# Substitutions in a minibinder against a DUF6314 protein

The target is a DUF6314 domain-containing protein from Rhodobacterales.

Target sequence: MPELSDFAGEWALTREIRHADGSEARFEGAARFVPEGEGLLYLEEGALILPGGQRMRAERRYLWRTEGGRIAVFFEDGRPFHSFAPDAPEAAHWCDPDDYRVTYEFAHWPDWRAEWRVRGPRKDYVMISDYRPA

Starting binder sequence: MEITFEEFMKMLEEKAEEVAKEDPEKAEKIREAREELEEAMEARAQGEPPGDPPARVAPALDIVAKEVVPENMELALNSDGSISVVKKQ

The predicted pose of the binder on its target:
Amino acid sequence: MPELSDFAGEWALTREIRHADGSEARFEGAARFVPEGEGLLYLEEGALILPGGQRMRAERRYLWRTEGGRIAVFFEDGRPFHSFAPDAPEAAHWCDPDDYRVTYEFAHWPDWRAEWRVRGPRKDYVMISDYRPA
Amino acid sequence: MEITFEEFMKMLEEKAEEVAKEDPEKAEKIREAREELEEAMEARAQGEPPGDPPARVAPALDIVAKEVVPENMELALNSDGSISVVKKQ
Repeated sequence: MPELSDFAGEWALTREIRHADGSEARFEGAARFVPEGEGLLYLEEGALILPGGQRMRAERRYLWRTEGGRIAVFFEDGRPFHSFAPDAPEAAHWCDPDDYRVTYEFAHWPDWRAEWRVRGPRKDYVMISDYRPA
Repeated sequence: MEITFEEFMKMLEEKAEEVAKEDPEKAEKIREAREELEEAMEARAQGEPPGDPPARVAPALDIVAKEVVPENMELALNSDGSISVVKKQ
């Protein structure tokens, strides 16, 4: 089971996004966890490939911290996003009217995966992110 | 150089007006893109995770990338969830 410090460094990242209507988007790029404050700044950047084949640049940033044996993830502005225990790595985030649920998979560390399932009136997709050491 | 979100929305409006008479279906799709992008920005302000896949805006983004964005530039989904137009790397 990884601790927060085990995430530090650079990761090759690929992502598949599958929508209920059958359309598919992909992401290819990198993620970095760098020390910041009492935790790590998560930085992701790369190319988002849209269902029509067009590409756009994409970035994401989060803050990751340890809180009482859990890993807590925050939006870049400090608002809470979700938290998980490494030995039961599941979480949810309510963004009215949408439900975001994540499962992390660490069984093949240092390769790891995050799977998001998102449901709402206008959202129905699964997003799978695969991380490998760079 | 970067084109701000407000400048980009103005470009969409101008493109829709430009093509409206000869290709009203394309003009309508560009206007739908504008609406969807505005909704995406409002959802972000209400706590939608940054970088949420643009499923609901993807067809609109394909049209915009081909028809509005200059060839030496590209769309960018920024860490704060906004969409901008930046020079290609």

All structures and effects on binding described here are computed predictions that have not been tested by experiment.

## Design 1: R56A

R56A seems not to matter for predicted binding. In the binder's third helix, R56 has no stable contact with the target. Alanine only grazes target H19, while binder D52 gains contact with target Y100. The long, charged side chain appears dispensable here, and the starting design remains the running best.

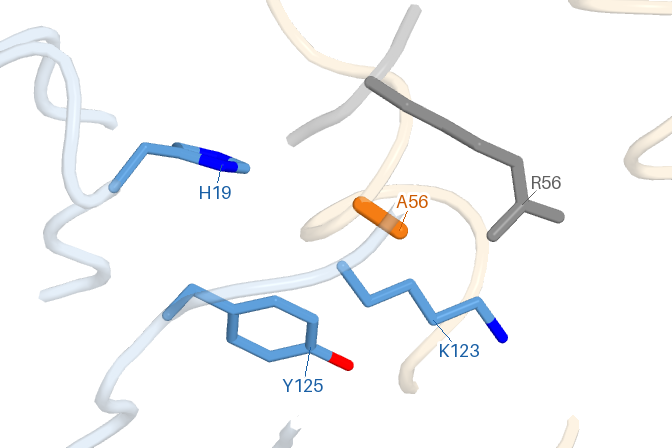
R56A near target H19, K123 and Y125, with the old binder overlaid on the new pose, the old side chain gray, the new one orange and target residues blue. Throughout, dashed lines are the polar contacts of just the one model drawn; the text counts only contacts that most of the models share.

## Design 2: D62L and E74I

Carrying D62L and E74I, the binder is predicted to bind less well than the running best. In helix 3, D62 hydrogen-bonds to the backbone of target G52 and rests against target G52 and Q54. Leucine has no polar side-chain group and keeps only the Q54 contact. In strand 1, E74I trades a glancing contact with target R57 for packing against target R55 and M56. The lost hydrogen bond is a plausible cause, but neither substitution is isolated. Both are dropped.

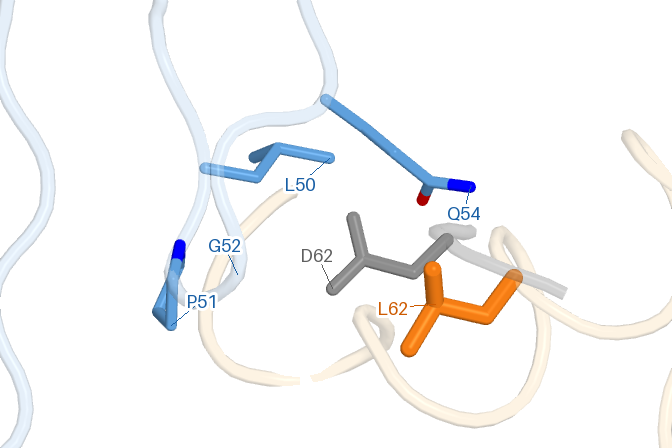
D62L beside target L50, P51, G52 and Q54.

## Design 3: G51A and V57N

The model estimates that G51A and V57N leave binding about the same. In the loop before helix 3, A51 forms a backbone hydrogen bond to target R60, which glycine only brushes. Binder position 57, in the helix, has no lasting contact before or after. Elsewhere, binder G47 loses its backbone hydrogen bond to target H93, so gains and losses may cancel. Neither substitution is kept.

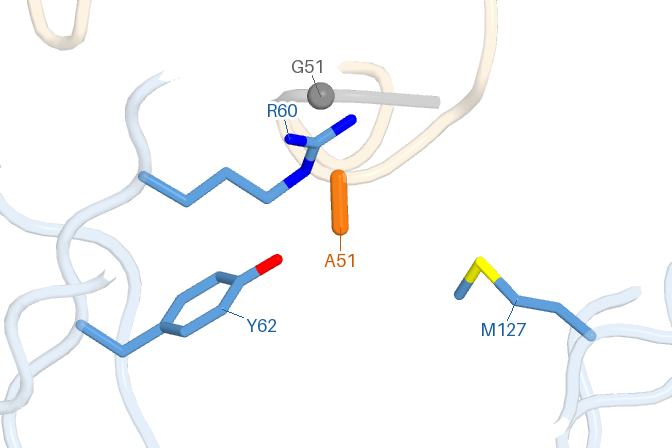
G51A with target R60, Y62 and M127.

## Design 4: P53I

P53I is essentially neutral for predicted binding. This loop proline lightly touches target H19, whereas isoleucine settles against target L48. The hydrophobic pairing is chemically reasonable, but binder D62 loses its packing against target G52, perhaps offsetting it. The running best is unchanged.

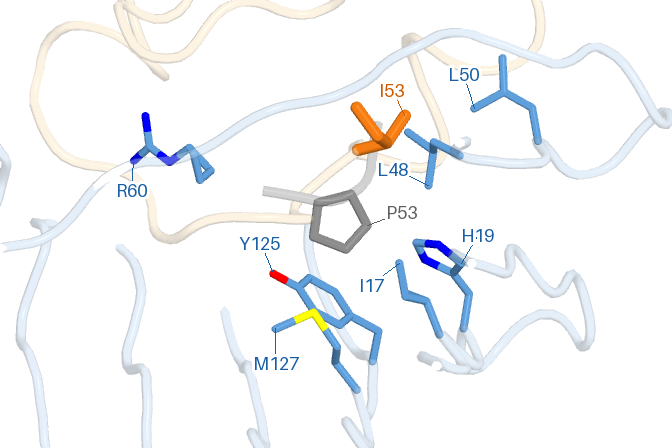
P53I among target residues including H19, L48 and L50.

## Design 5: L75Q and A76W

Together, L75Q and A76W seem to hurt predicted binding. Both lie in the binder's first strand. Glutamine preserves leucine's backbone pairing with target R57 and its contact with target M56, although a polar amide suits methionine less well. Tryptophan reaches target E45 and R57 from a position where alanine makes little contact. Meanwhile, binder D62 loses packing against target G52 and Q54. Either polarity or bulk could be responsible, and the pair is discarded.

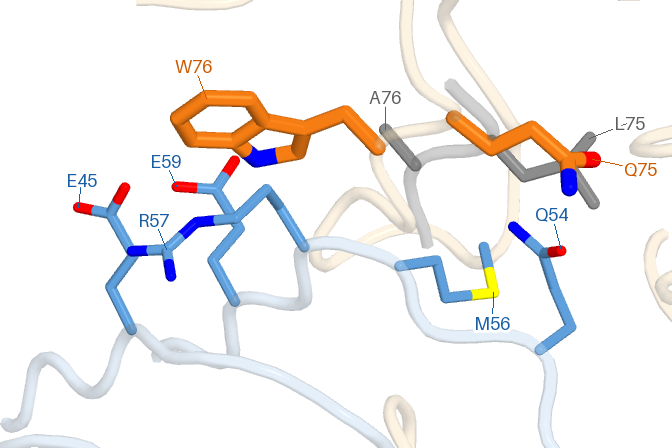
L75Q and A76W with target E45, Q54, M56, R57 and E59.

## Design 6: L61M

With L61M, the binder roughly matches the running best in modelled binding. In helix 3, leucine lies against target L50, while methionine meets target M56 instead. Exchanging one nonpolar contact for another appears to be an even trade, and L61 stays.

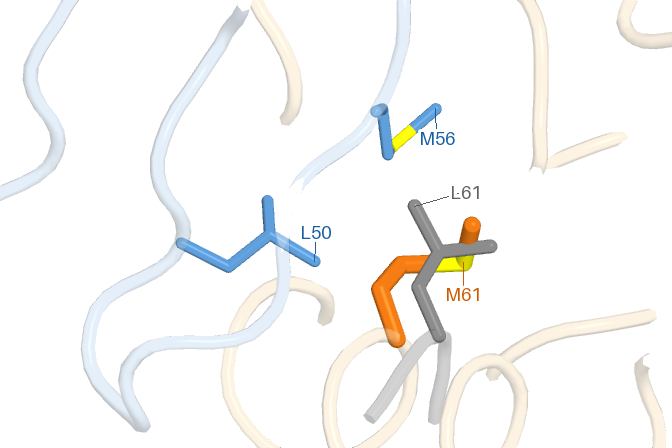
L61M beside target L50 and M56.

## Design 7: D62H and A76E

The model estimates that D62H and A76E diminish binding. Histidine loses aspartate's hydrogen bond to the target G52 backbone and only skims target Q54. On the binder's strand, E76 gains a salt bridge to target R57 but also approaches the negatively charged target E59. Both designs that replace D62 fare worse, suggesting that its backbone bond matters, although each carries another substitution. The pair is not retained.

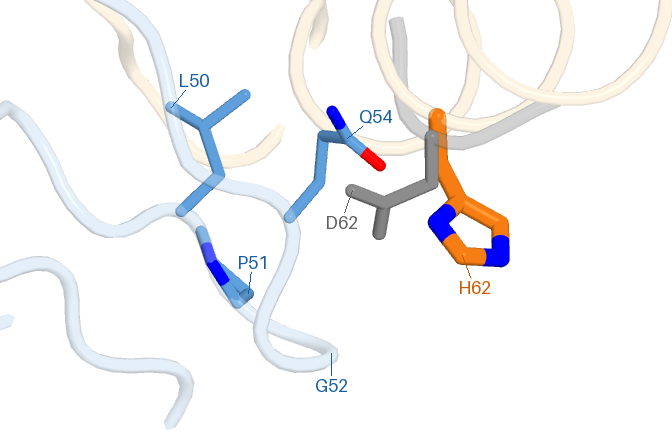
D62H near target L50, P51, G52 and Q54.

## Design 8: L75K and L77I

L75K with L77I is a large loss for predicted binding. These strand leucines contact target M56 and A58, respectively, and their backbones pair with the target strand at R57 and E59. The altered binder cannot be placed reliably, so its contacts are unknown. A charge beside methionine or a differently branched side chain might disturb the pairing. Both leucines stay.

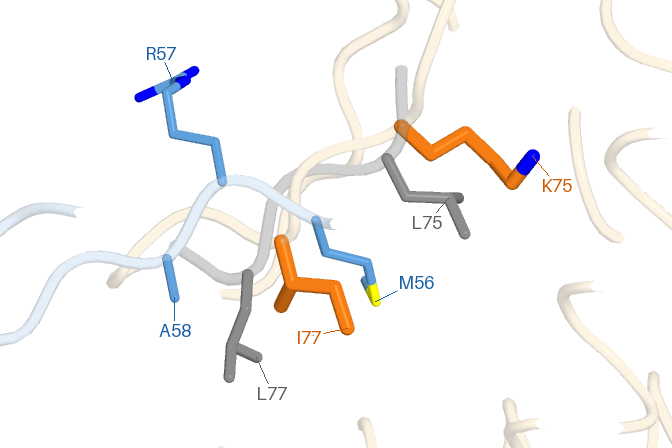
L75K and L77I with target M56, R57 and A58.

## Design 9: P59I

P59I seems to help predicted binding. Neither residue at this helix 3 position makes a persistent target contact, so the effect is probably indirect. Proline lacks the backbone NH used in helical hydrogen bonding, and replacing it may let the helix and preceding loop settle differently.

Consistent with this, binder P49 gains contact with target C95, binder P54 with target K123, and binder L61 with target M56, although binder G47 loses its bond to target H93. P59I is carried forward in the new running best.

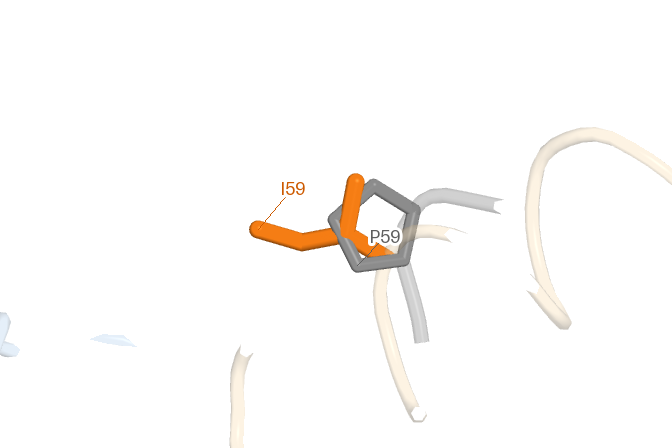
P59I, with no target residue close enough to be drawn.

## Design 10: S79R

Carrying S79R, the binder is greatly impaired in predicted binding relative to the running best. S79, in the loop after strand 1, fits against target E59, R60 and R61. Arginine keeps those contacts and adds a salt bridge to target E76, but places its positive charge near target R61. Repulsion or crowding probably outweighs the new bridge, and serine is retained.

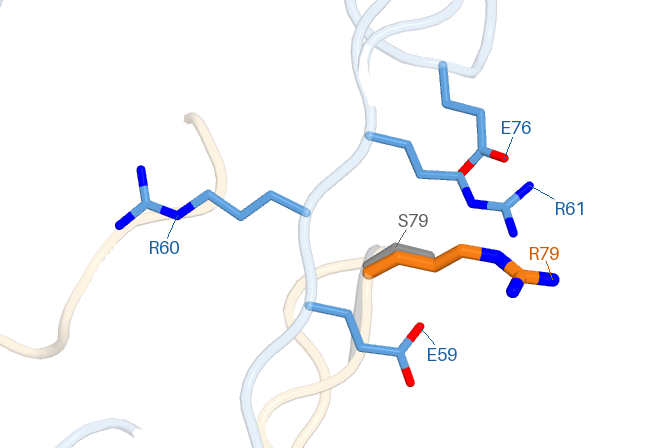
S79R among target E59, R60, R61 and E76.

## Design 11: L77E

The model estimates that L77E sharply diminishes binding. Glutamate preserves the strand's backbone bonds to target R57 and E59 and its contact with target A58. However, binder E74 loses a salt bridge to target R57, and binder P49 leaves target C95. One likely cost is stripping water from a carboxylate to place it against nonpolar alanine. L77 stays.

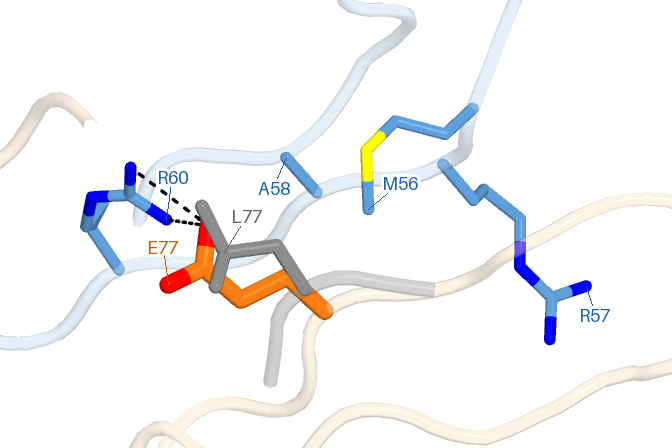
L77E beside target M56, R57, A58 and R60.

## Design 12: E39D and P53I

E39D with P53I is a large gain for predicted binding. In helix 2, the shorter D39 gives up glutamate's salt bridge to target R122. In the loop, I53 keeps the target L48 contact that proline makes in the running best and adds a backbone hydrogen bond to target H19. Binder D52 also gains a hydrogen bond to target Y100 and packing against target Y100 and K123.

Isoleucine supplies a backbone NH that proline lacks, which may help seat the loop. Yet P53I alone is neutral in design 4, so the gain may depend on E39D, on the inherited P59I, or on their combination. Both substitutions join the running best.

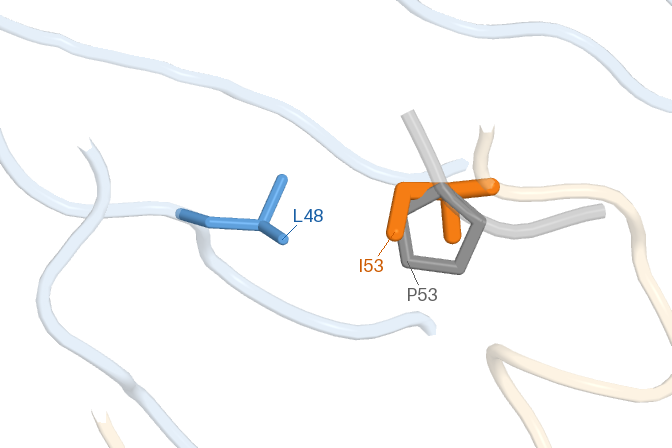
P53I beside target L48.

## Design 13: Q89R

Q89R seems to make little difference to computed binding. At the binder's C terminus, glutamine scarcely reaches target R57. Arginine lies more fully against it but brings like charges together, so packing and repulsion may balance. Q89 is retained.

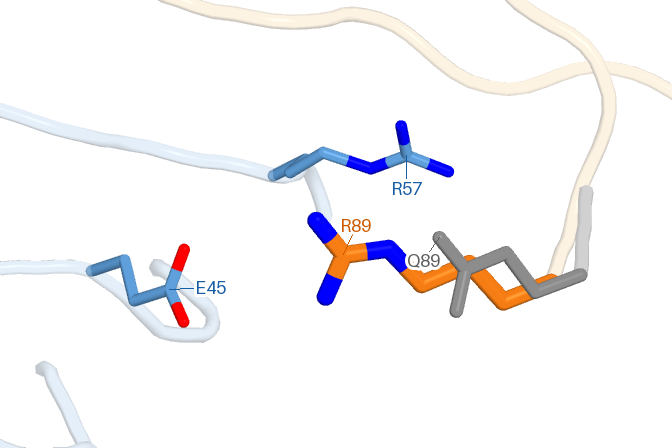
Q89R near target E45 and R57.

## Design 14: P54V

With P54V, the binder is expected to bind far less well than the running best. The loop proline rests against target K123, whereas valine contacts target L48. Hydrogen bonds disappear between binder G47 and target R79, binder I53 and target H19, and binder D62 and target Q54, although binder D39 gains a salt bridge to target R122. These scattered losses suggest that this proline holds the loop in a useful shape. It stays.

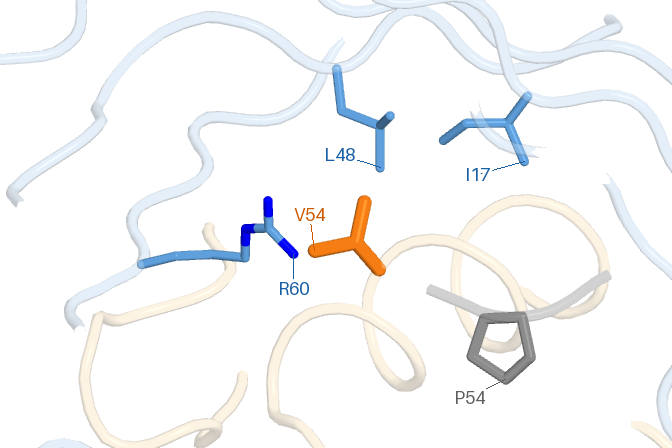
P54V near target I17, L48 and R60, with the old binder overlaid on the new pose.

## Design 15: G51D and I53H

The model estimates that G51D and I53H greatly weaken binding. Where glycine makes little contact, D51 forms a salt bridge to target R60 and a hydrogen bond to target Y62. However, H53 loses isoleucine's contacts with target H19 and L48, and binder P54, A55 and A58 lose packing against target K123, H19 and P51, respectively. The loop and adjoining helix appear to shift, and either substitution could be the cause. Both are dropped.

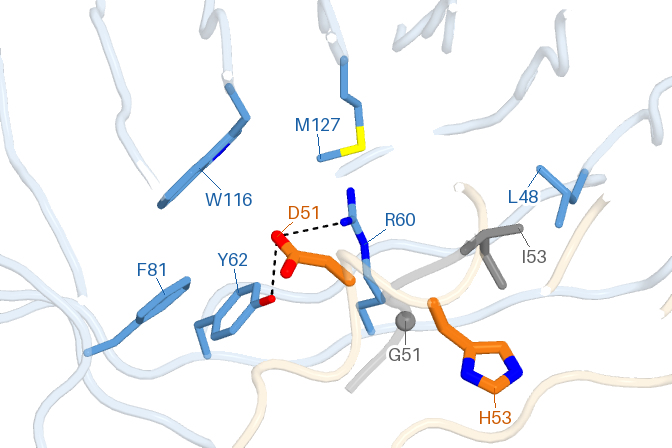
G51D and I53H among target residues including L48, R60, Y62 and M127.

## Design 16: D39W and L61W

D39W with L61W is a heavy loss for modelled binding. In helix 2, W39 lies against target R122, which aspartate only grazes. In helix 3, W61 keeps target L50 but exchanges target M56 for Q54. Elsewhere, binder P49 loses contact with target F75, and binder E74 loses its salt bridge to target R57. One or both bulky rings may displace the binder, and neither is kept.

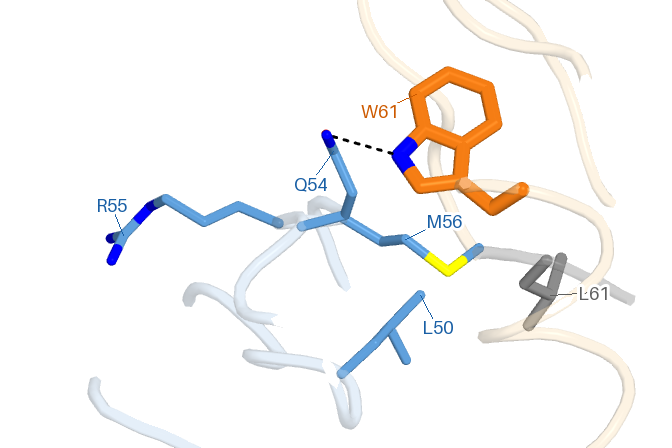
L61W with target L50, Q54, R55 and M56.

## Design 17: E48W and P54S

E48W and P54S together seem to hurt predicted binding severely. Tryptophan removes the loop's negative charge near target D98 but also its salt bridge to target K123. Serine only brushes that lysine, where proline makes firm contact, and binder P50 loses contact with target F75. Design 14 makes the loss of P54 a reasonable suspect, though the missing salt bridge may contribute. The running best stands.

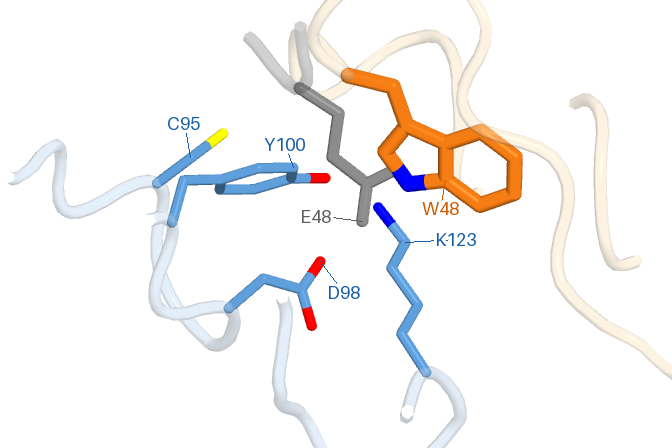
E48W near target C95, D98, Y100 and K123.

## The resulting binder

The best design overall is design 12, which carries E39D, P53I and P59I. It is predicted to bind far better than the start, and its interface is modelled with confidence.

Final binder sequence: MEITFEEFMKMLEEKAEEVAKEDPEKAEKIREAREELEDAMEARAQGEPPGDIPARVAIALDIVAKEVVPENMELALNSDGSISVVKKQ

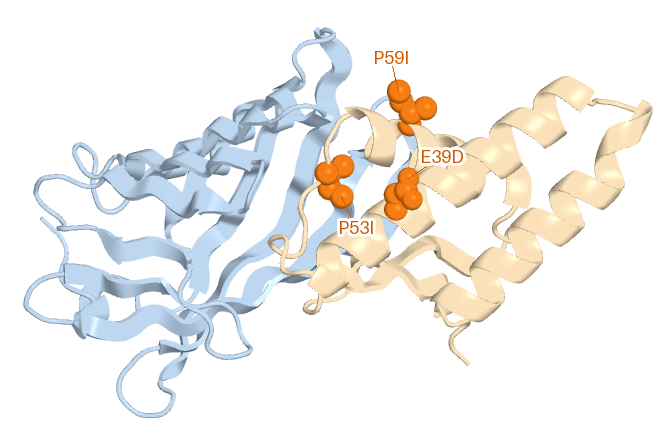
The final complex, with the target pale blue, the binder pale orange and the side chains changed by E39D, P53I and P59I shown as orange spheres.

## What this target wants from a binder

The predictions favor a precisely shaped loop at binder positions 47 to 54. P49 and P50 provide nonpolar rings against target F75, and P54 rests on target K123. Acidic E48 and D52 pair with that lysine, and D52 also hydrogen-bonds to target Y100 and Y125. Hydrophobic I53 meets target L48 while its backbone bonds to target H19, an arrangement favored in the company of D39 and I59. Prolines need individual judgment: replacing binder P59 helps predicted binding, whereas both designs that replace P54 fare far worse.

In helix 3, the predictions favor a medium-sized nonpolar residue at 61, facing target L50 and M56, and apparently aspartate at 62, bonding to the target backbone at G52 and Q54. In strand 1, they favor leucines at 75 and 77, with backbone pairing to target R57 and E59, followed by a small residue such as serine at 79.

The models argue against a negative charge at binder position 77, arginine at 79 and tryptophans at 39 and 61 together. They also caution against adding a salt bridge when it brings like charges together or comes at the expense of the loop's existing fit.